# Changing a nanobody against a bacterial DNA-binding domain protein

The surface covered by this nanobody combines helices and loops, with charged side chains lying beside a hydrophobic patch. It belongs to a methylated-DNA-[protein]-cysteine S-methyltransferase DNA binding domain-containing protein from the Terrabacteria group.

Target sequence: MNGTFHSVYEIVARIPEGKVATYGQIAQMLGKPRGARLVGWAMRAAPEHLDLPCHRVINRLGEMAPDYVFGGAHIQRALLEGEGVTFDRHGRVNMERHRWIG

Starting nanobody: EVQLVESGGGLVQAGESLRLSCAASGSISDINLIGWYRQPPGKQREGVAAILRNGKTSYAESVKGRFAISKANAKNTVYLQMNSLRPEDTAVYYCKVFKGNRQYWGQGTQVTVSS

The predicted pose of the binder on its target:
């Protein structure tokens, strides 16, 4: 596993319950401000044994990952709702309230 | 730390019902989310239904109105009632729990729906 993916996982592991981070935010924390796609690839490759809170990573609009990533957008949303995350009427995370500041 | 054993799968005809059970090796009252997933032949595993600690439920659109998830905390068991089964519901069904940042899978139970 390359060191960049490992660095993504270290950041993701730190996202607190009830908070979310965007792919772009994680990329910026790595010093790779245009690396959101790379973060997405790292998330898809994440080993299950790391028990990462991948459900806490969302796009910049506050939308859930595509259905094929976490077993379904409804599962990701349910996990976030169980942590106290709120959503607007369009099904997007209330980012002002729940975005992790890092 | 949490072991999960699914049961209740089998062969049924379209339109019939099955009830799946997922027995946990420990208390489920503090588990963040318990879900049922399925893997159809030759396809990726997909989420089917979930129940939160507070009892709120969530379903995939393809099963809404036909499937119902529930839990019995005293029995450390989660159920999936599957009504009006269709051939496309054929899959291996898995129970999964999210406890803190930890995730645990069951071994799966086969459900086959014949036309």

All structures and binding outcomes here come from computation, not experiment. Residues are numbered sequentially along each chain, not by an antibody scheme.

Initially, binder L33, L52 and F98 cover a helical patch comprising target A78, L79, E81 and G82. Binder K56 and R102 form salt bridges with target E81 and D51, respectively, and binder N101 hydrogen-bonds to target R56. In the framework, binder Y37 rests against target G71 and I75, while binder G47 makes a backbone hydrogen bond with target G71.

Each mutant is built on, and compared with, the best design so far, called the baseline.

## K56->R

With K56->R in CDR2, predicted binding is essentially unchanged. Lysine and arginine both form a salt bridge with target E81, suggesting that either positive side chain serves. The baseline keeps lysine.

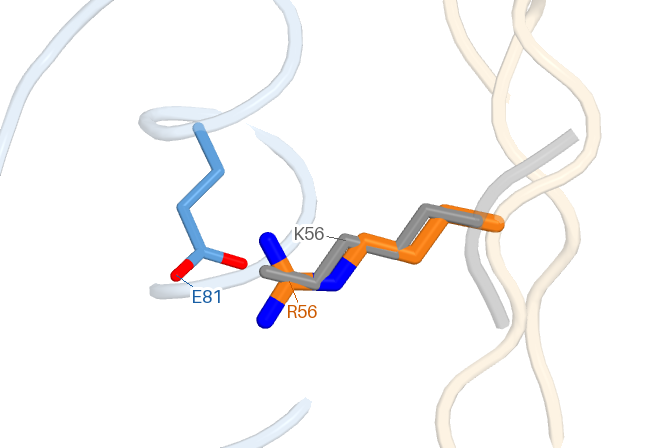
K56->R beside target E81, with the old side chain gray, the new one orange and target residues blue. The close-ups each come from a single predicted structure, whose polar contacts are dashed; the text goes by what most predictions agree on, which may be fewer bonds.

## F98->Y

The CDR3 mutant F98->Y is predicted to bind better and becomes the baseline. Both rings lie against target L79. Tyrosine adds a hydroxyl group, but no new contact appears that would explain the gain.

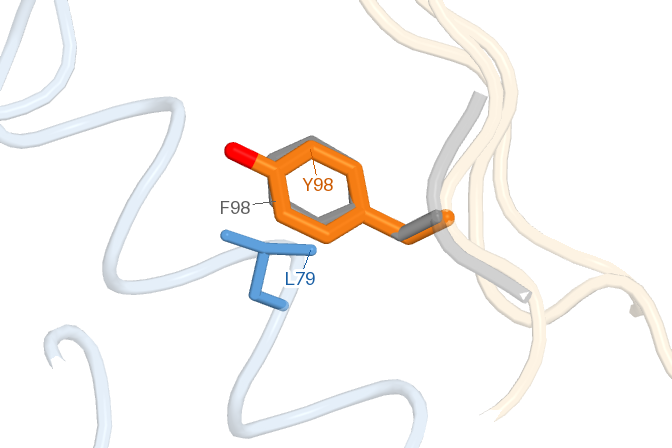
F98->Y next to target L79.

## L52->F and S58->K

Combining L52->F and S58->K in CDR2 gives a mutant that underperforms severely in silico and is discarded. In the baseline, binder L52 contacts target A78 and G82, while binder S58 grazes target H74 and A78. The mutant has no reliable docked structure. Both replacements are larger and might crowd the helix, but their effects cannot be separated.

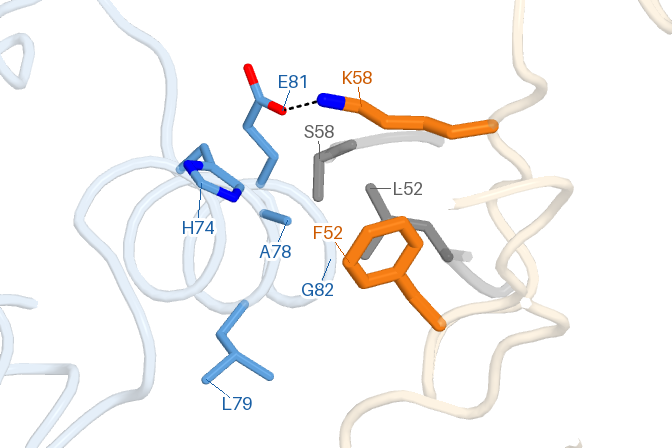
L52->F and S58->K near target H74, A78, L79, E81 and G82.

## S58->T and Q103->K

Together, S58->T in CDR2 and Q103->K in CDR3 outperform the baseline in silico, and both are carried forward. Threonine, like serine, only brushes target H74 and A78. Glutamine scarcely reaches target D51 and L52, whereas lysine lies against target E48 and hydrogen-bonds to the backbone of target L52.

Binder G47 also gains a backbone hydrogen bond to target H74, and binder N101 meets target D51, while binder L52 loses contact with target G82. A positive charge plausibly suits the acidic surroundings of position 103, although this pair cannot apportion the credit.

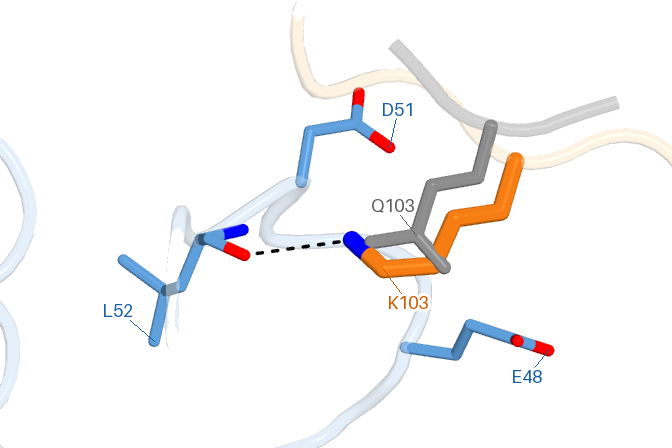
Q103->K with target E48, D51 and L52.

## T58->V and Y98->H

The mutant carrying T58->V and Y98->H is predicted to bind far more weakly, so the baseline stands. No dependable binding orientation emerges. Valine removes a hydroxyl near target H74 and A78, and histidine puts a more polar ring where tyrosine covers hydrophobic target L79. Either could be responsible.

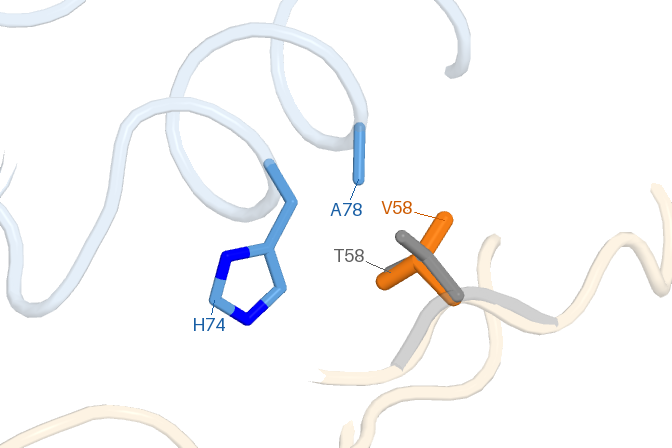
T58->V laid onto the earlier design's pose, near target H74 and A78.

## D30->S

Tighter binding is predicted for the CDR1 change D30->S, which joins the baseline. Neither residue touches the target consistently, so direct contacts offer no explanation. Removing a negative charge may help against an acidic surface.

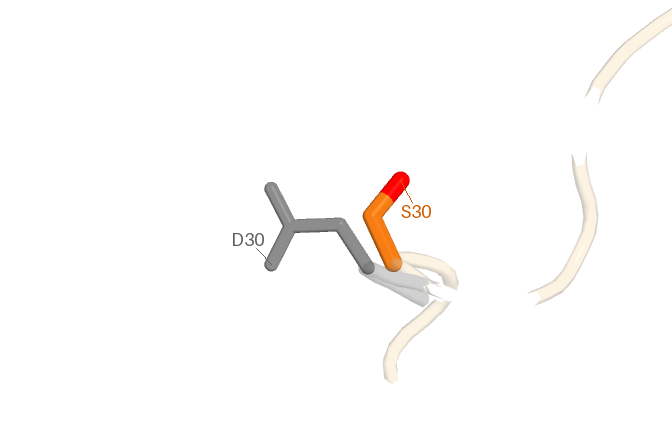
D30->S, with no target residue close enough to be drawn.

## L33->M and A50->W

Pairing L33->M in CDR1 with A50->W in CDR2 yields a mutant predicted to bind much worse, and neither change is kept. Binder L33 ordinarily sits on target A78 and L79, with binder A50 just reaching target I75. The mutant cannot be placed with confidence. Tryptophan may be too bulky for the space alanine occupies, though methionine could also contribute.

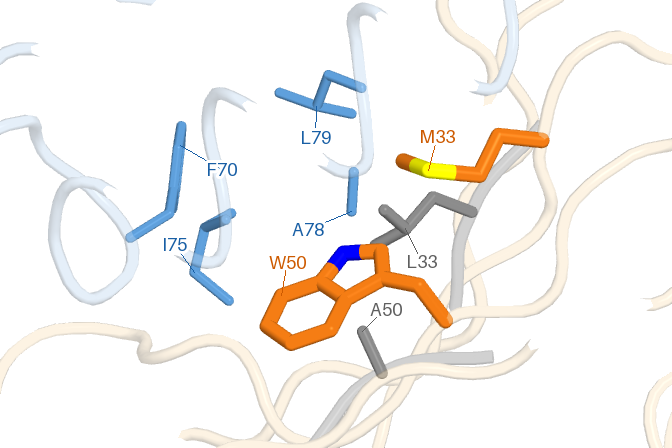
L33->M and A50->W beside target F70, I75, A78 and L79.

## N101->H

On its own, N101->H in CDR3 underperforms by a wide margin in silico and is dropped. Asparagine rests on target D51 and P53 and hydrogen-bonds to target R56. Histidine keeps the packing but hydrogen-bonds to the backbone of target D51 instead. The salt bridge from binder K96 to target E48 also disappears, suggesting that the ring disturbs the fit of the wider loop.

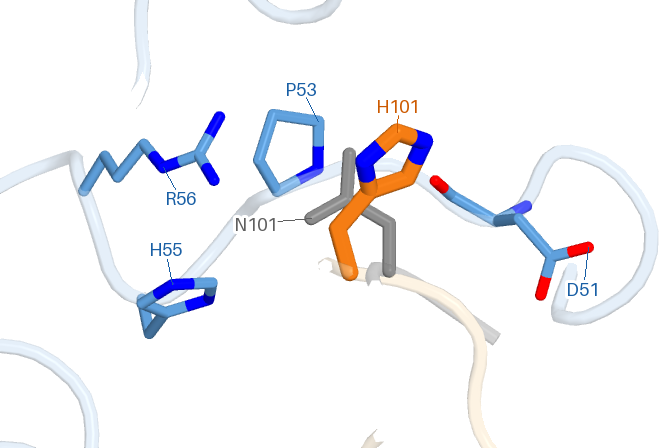
N101->H among target D51, P53, H55 and R56.

## L52->K and T58->N

Much weaker binding is predicted when L52->K accompanies T58->N, leaving the baseline in place. Lysine keeps leucine's contact with target A78 and forms a salt bridge with target E81, but misses target G82. Asparagine touches target H74, as threonine does in the current baseline, and also target A78. Binder W105 gains packing against target E48.

However, binder K56 loses its own bridge to target E81, binder G47 its hydrogen bond to target H74, and binder N101 its contact with target P53. The new salt bridge thus appears to replace an existing one instead of adding to it.

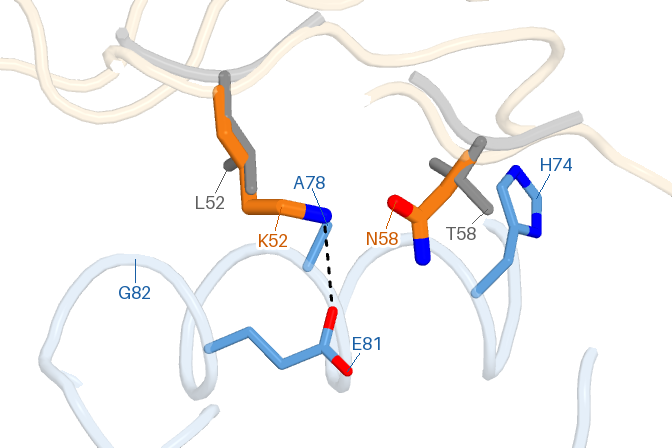
L52->K and T58->N with target H74, A78, E81 and G82.

## K103->Q

The reversal K103->Q is predicted to bind worse, so lysine stays. Glutamine only skims target E48 and D51, giving up lysine's packing on target E48 and hydrogen bond to the backbone of target L52. Binder K96 also loses its bridge to target E48. This single change isolates a benefit of lysine and suggests that it contributed to the earlier paired gain.

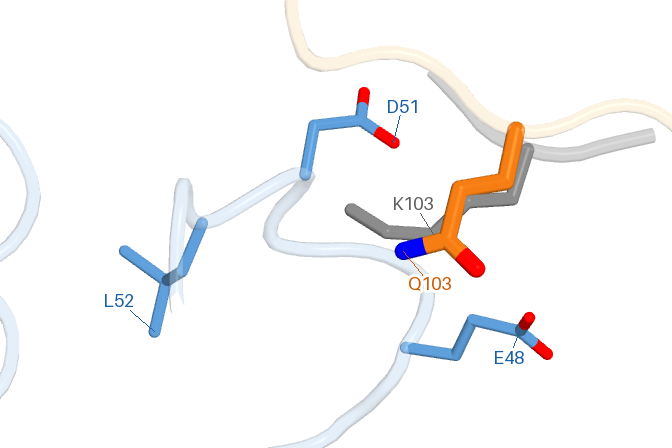
K103->Q near target E48, D51 and L52.

## K96->N and N101->D

The CDR3 pair K96->N and N101->D underperforms badly in silico and is set aside. Asparagine at 96 has no lasting contact to replace the bridge to target E48. Binder K103 takes up that bridge but loses its hydrogen bond to the backbone of target L52. Aspartate at 101 forms a salt bridge with target R56, yet also approaches the negative target E83. Repulsion may offset the attraction, although the two changes share the result.

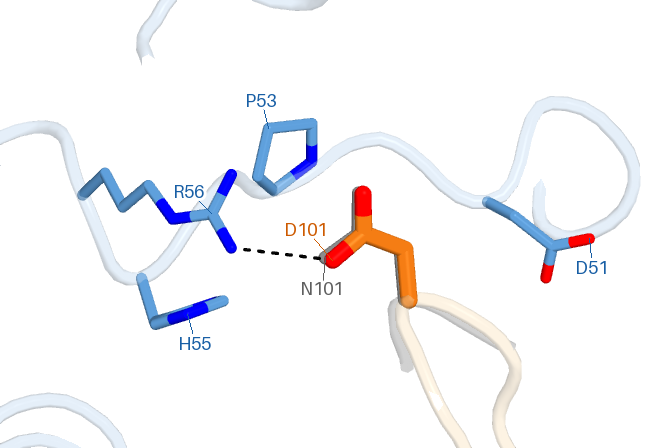
N101->D beside target D51, P53, H55 and R56.

## K96->E

With K96->E, the nanobody is predicted to bind far more weakly, and the baseline is retained. Glutamate makes no stable contact where lysine pairs with target E48. Hydrogen bonds from binder K103 to the target L52 backbone and from binder W105 to target E48 vanish too.

Binder R53 gains a salt bridge with target E17, and binder Y98 packs against and hydrogen-bonds to target H55, evidently without compensating. Negative charge probably fits poorly so near target E48.

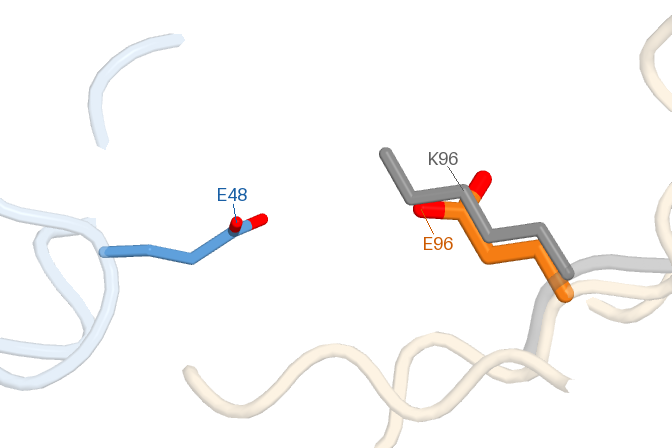
K96->E and target E48.

## Y59->S and K103->D

A mutant with Y59->S in CDR2 and K103->D is predicted to bind much worse and is not pursued. It settles into no credible complex. Binder Y59 has only a marginal contact with target H74, whereas binder K103 engages target E48 and L52. Placing aspartate near target E48 and D51 is a likely cause, but losing the tyrosine may also matter.

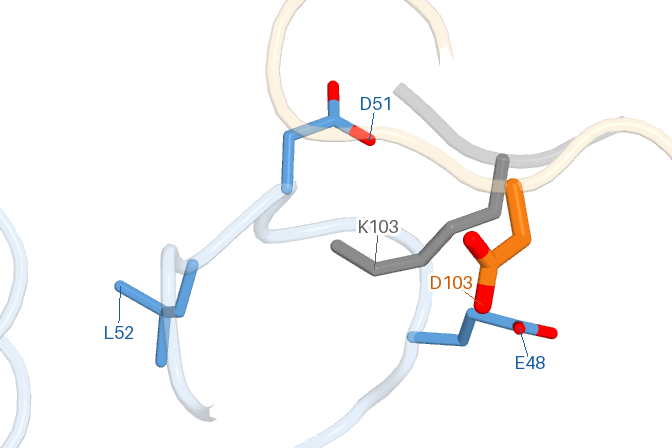
K103->D laid onto the earlier design's pose, near target E48, D51 and L52.

## L33->I and K103->Q

In silico, L33->I with K103->Q underperforms heavily, and both are rejected. The mutant's position on the target is uncertain. Because K103->Q alone causes a smaller decline, isoleucine appears to add to the loss. Its branch close to the backbone may fit target A78 and L79 less well than leucine's shape does.

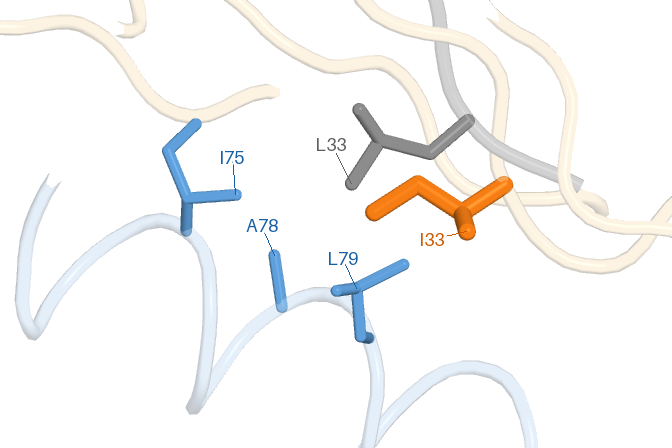
L33->I beside target I75, A78 and L79.

## T58->L

The single change T58->L is predicted to bind far worse, so threonine remains. Threonine nestles against target H74, but leucine leaves no trustworthy bound arrangement. The site may favor a small polar side chain, although the valine and asparagine mutants, each carrying a second change, cannot confirm this.

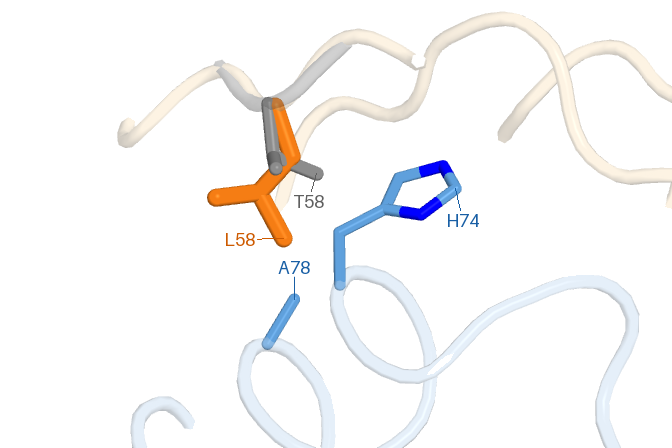
T58->L laid onto the earlier design's pose, beside target H74 and A78.

## N101->R

Weaker binding is predicted for N101->R, which is not adopted. Arginine hydrogen-bonds to the backbone of target D51 but lacks asparagine's packing on target D51 and P53 and its hydrogen bond to target R56. As with histidine, a larger side chain seems to fit this loop less well.

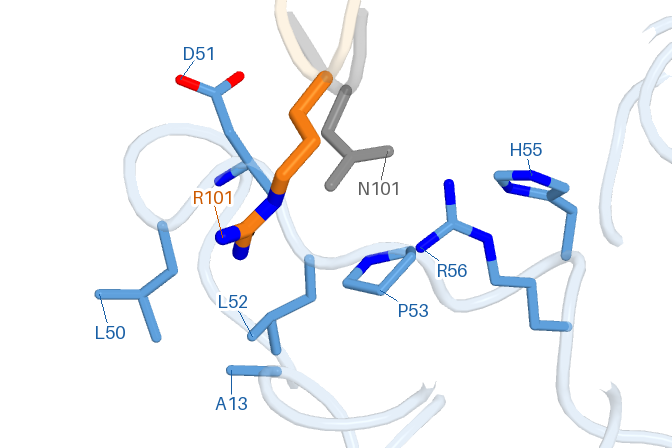
N101->R with nearby target residues including D51, L52, P53 and R56.

## K96->H and N101->Y

When K96->H is combined with N101->Y, the mutant is predicted to bind much more weakly, and the baseline holds. Histidine forfeits the bridge to target E48 and finds no steady partner. Tyrosine preserves asparagine's contacts, including the hydrogen bond to target R56, and also packs against that residue.

Binder Y37 gains a hydrogen bond to the target F70 backbone, and binder R53 a bridge to target E17. Target A78 now meets binder T58 and loses binder L33. Added contacts evidently do not guarantee a better prediction, and neither change can be singled out.

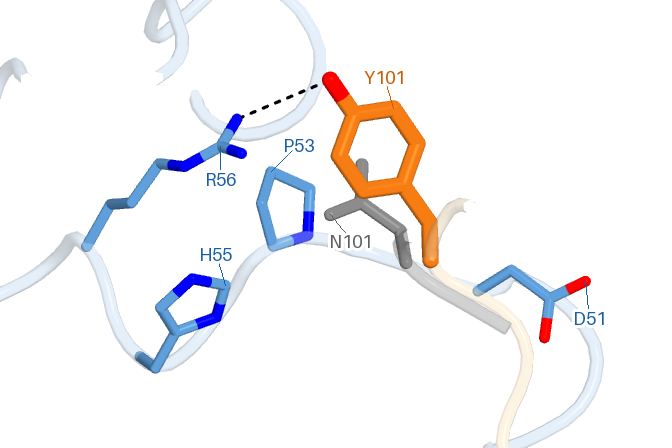
N101->Y among target D51, P53, H55 and R56.

## L52->V and Y98->L

The mutant with L52->V and Y98->L outperforms the baseline in silico and replaces it. Valine keeps the contacts with target A78 and G82, and leucine still covers target L79. Binder R53 gains a salt bridge with target E17, while binder N54 hydrogen-bonds to the target E81 backbone and rests on target G82.

The gain comes despite lost contacts between binder L33 and target A78, binder K96 and target E48, and binder N101 and target R56. Smaller hydrophobic side chains may let CDR2 settle closer, though neither change is tested alone.

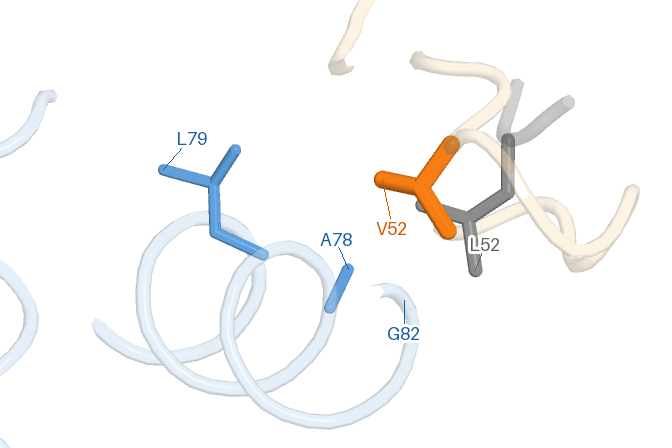
L52->V beside target A78, L79 and G82.

## The resulting design and what the target favors

This last mutant is the best overall. It carries D30->S, L52->V, S58->T, F98->L and Q103->K, has a confidently modelled interface, and is predicted to bind far better than the starting nanobody.

Final sequence: EVQLVESGGGLVQAGESLRLSCAASGSISSINLIGWYRQPPGKQREGVAAIVRNGKTTYAESVKGRFAISKANAKNTVYLQMNSLRPEDTAVYYCKVLKGNRKYWGQGTQVTVSS

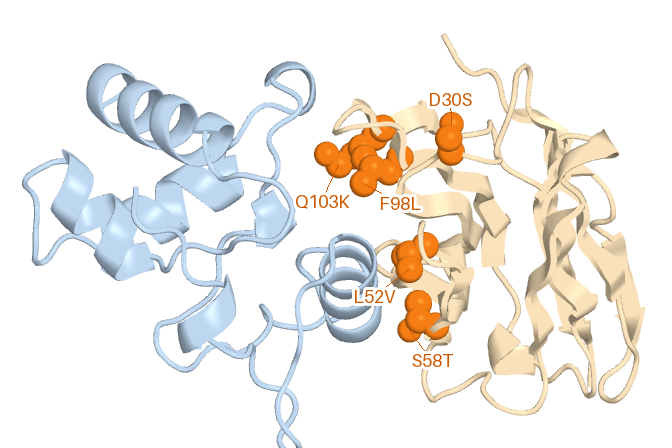
The final complex, with the target pale blue, the binder pale orange and side chains that differ from the start as orange spheres.

The predictions favor compact hydrophobic coverage of target A78, L79 and G82, supplied by binder L33, V52 and L98, though tyrosine also serves at 98. Alongside, binder T58 fits against target H74 and A78, and the binder G47 backbone hydrogen-bonds to target G71 and H74.

Around this patch, the models favor positive side chains facing acidic ones: binder R53 with target E17, lysine or arginine at 56 with target E81, and binder R102 with target D51. Lysine is also preferred at binder 96 and 103, although neither is a main contact in the final model. Asparagine is the best residue tried at binder 101, finally packing on target D51, L52 and P53, and serine is preferred to aspartate at 30.

The predictions argue against leucine at binder 58, larger residues at 101 and negative charge at 96. With less certainty, because the evidence comes from paired changes, they also disfavor replacing binder L33, adding bulk at 50 or 52, and placing lysine at 52 or aspartate at 101 or 103.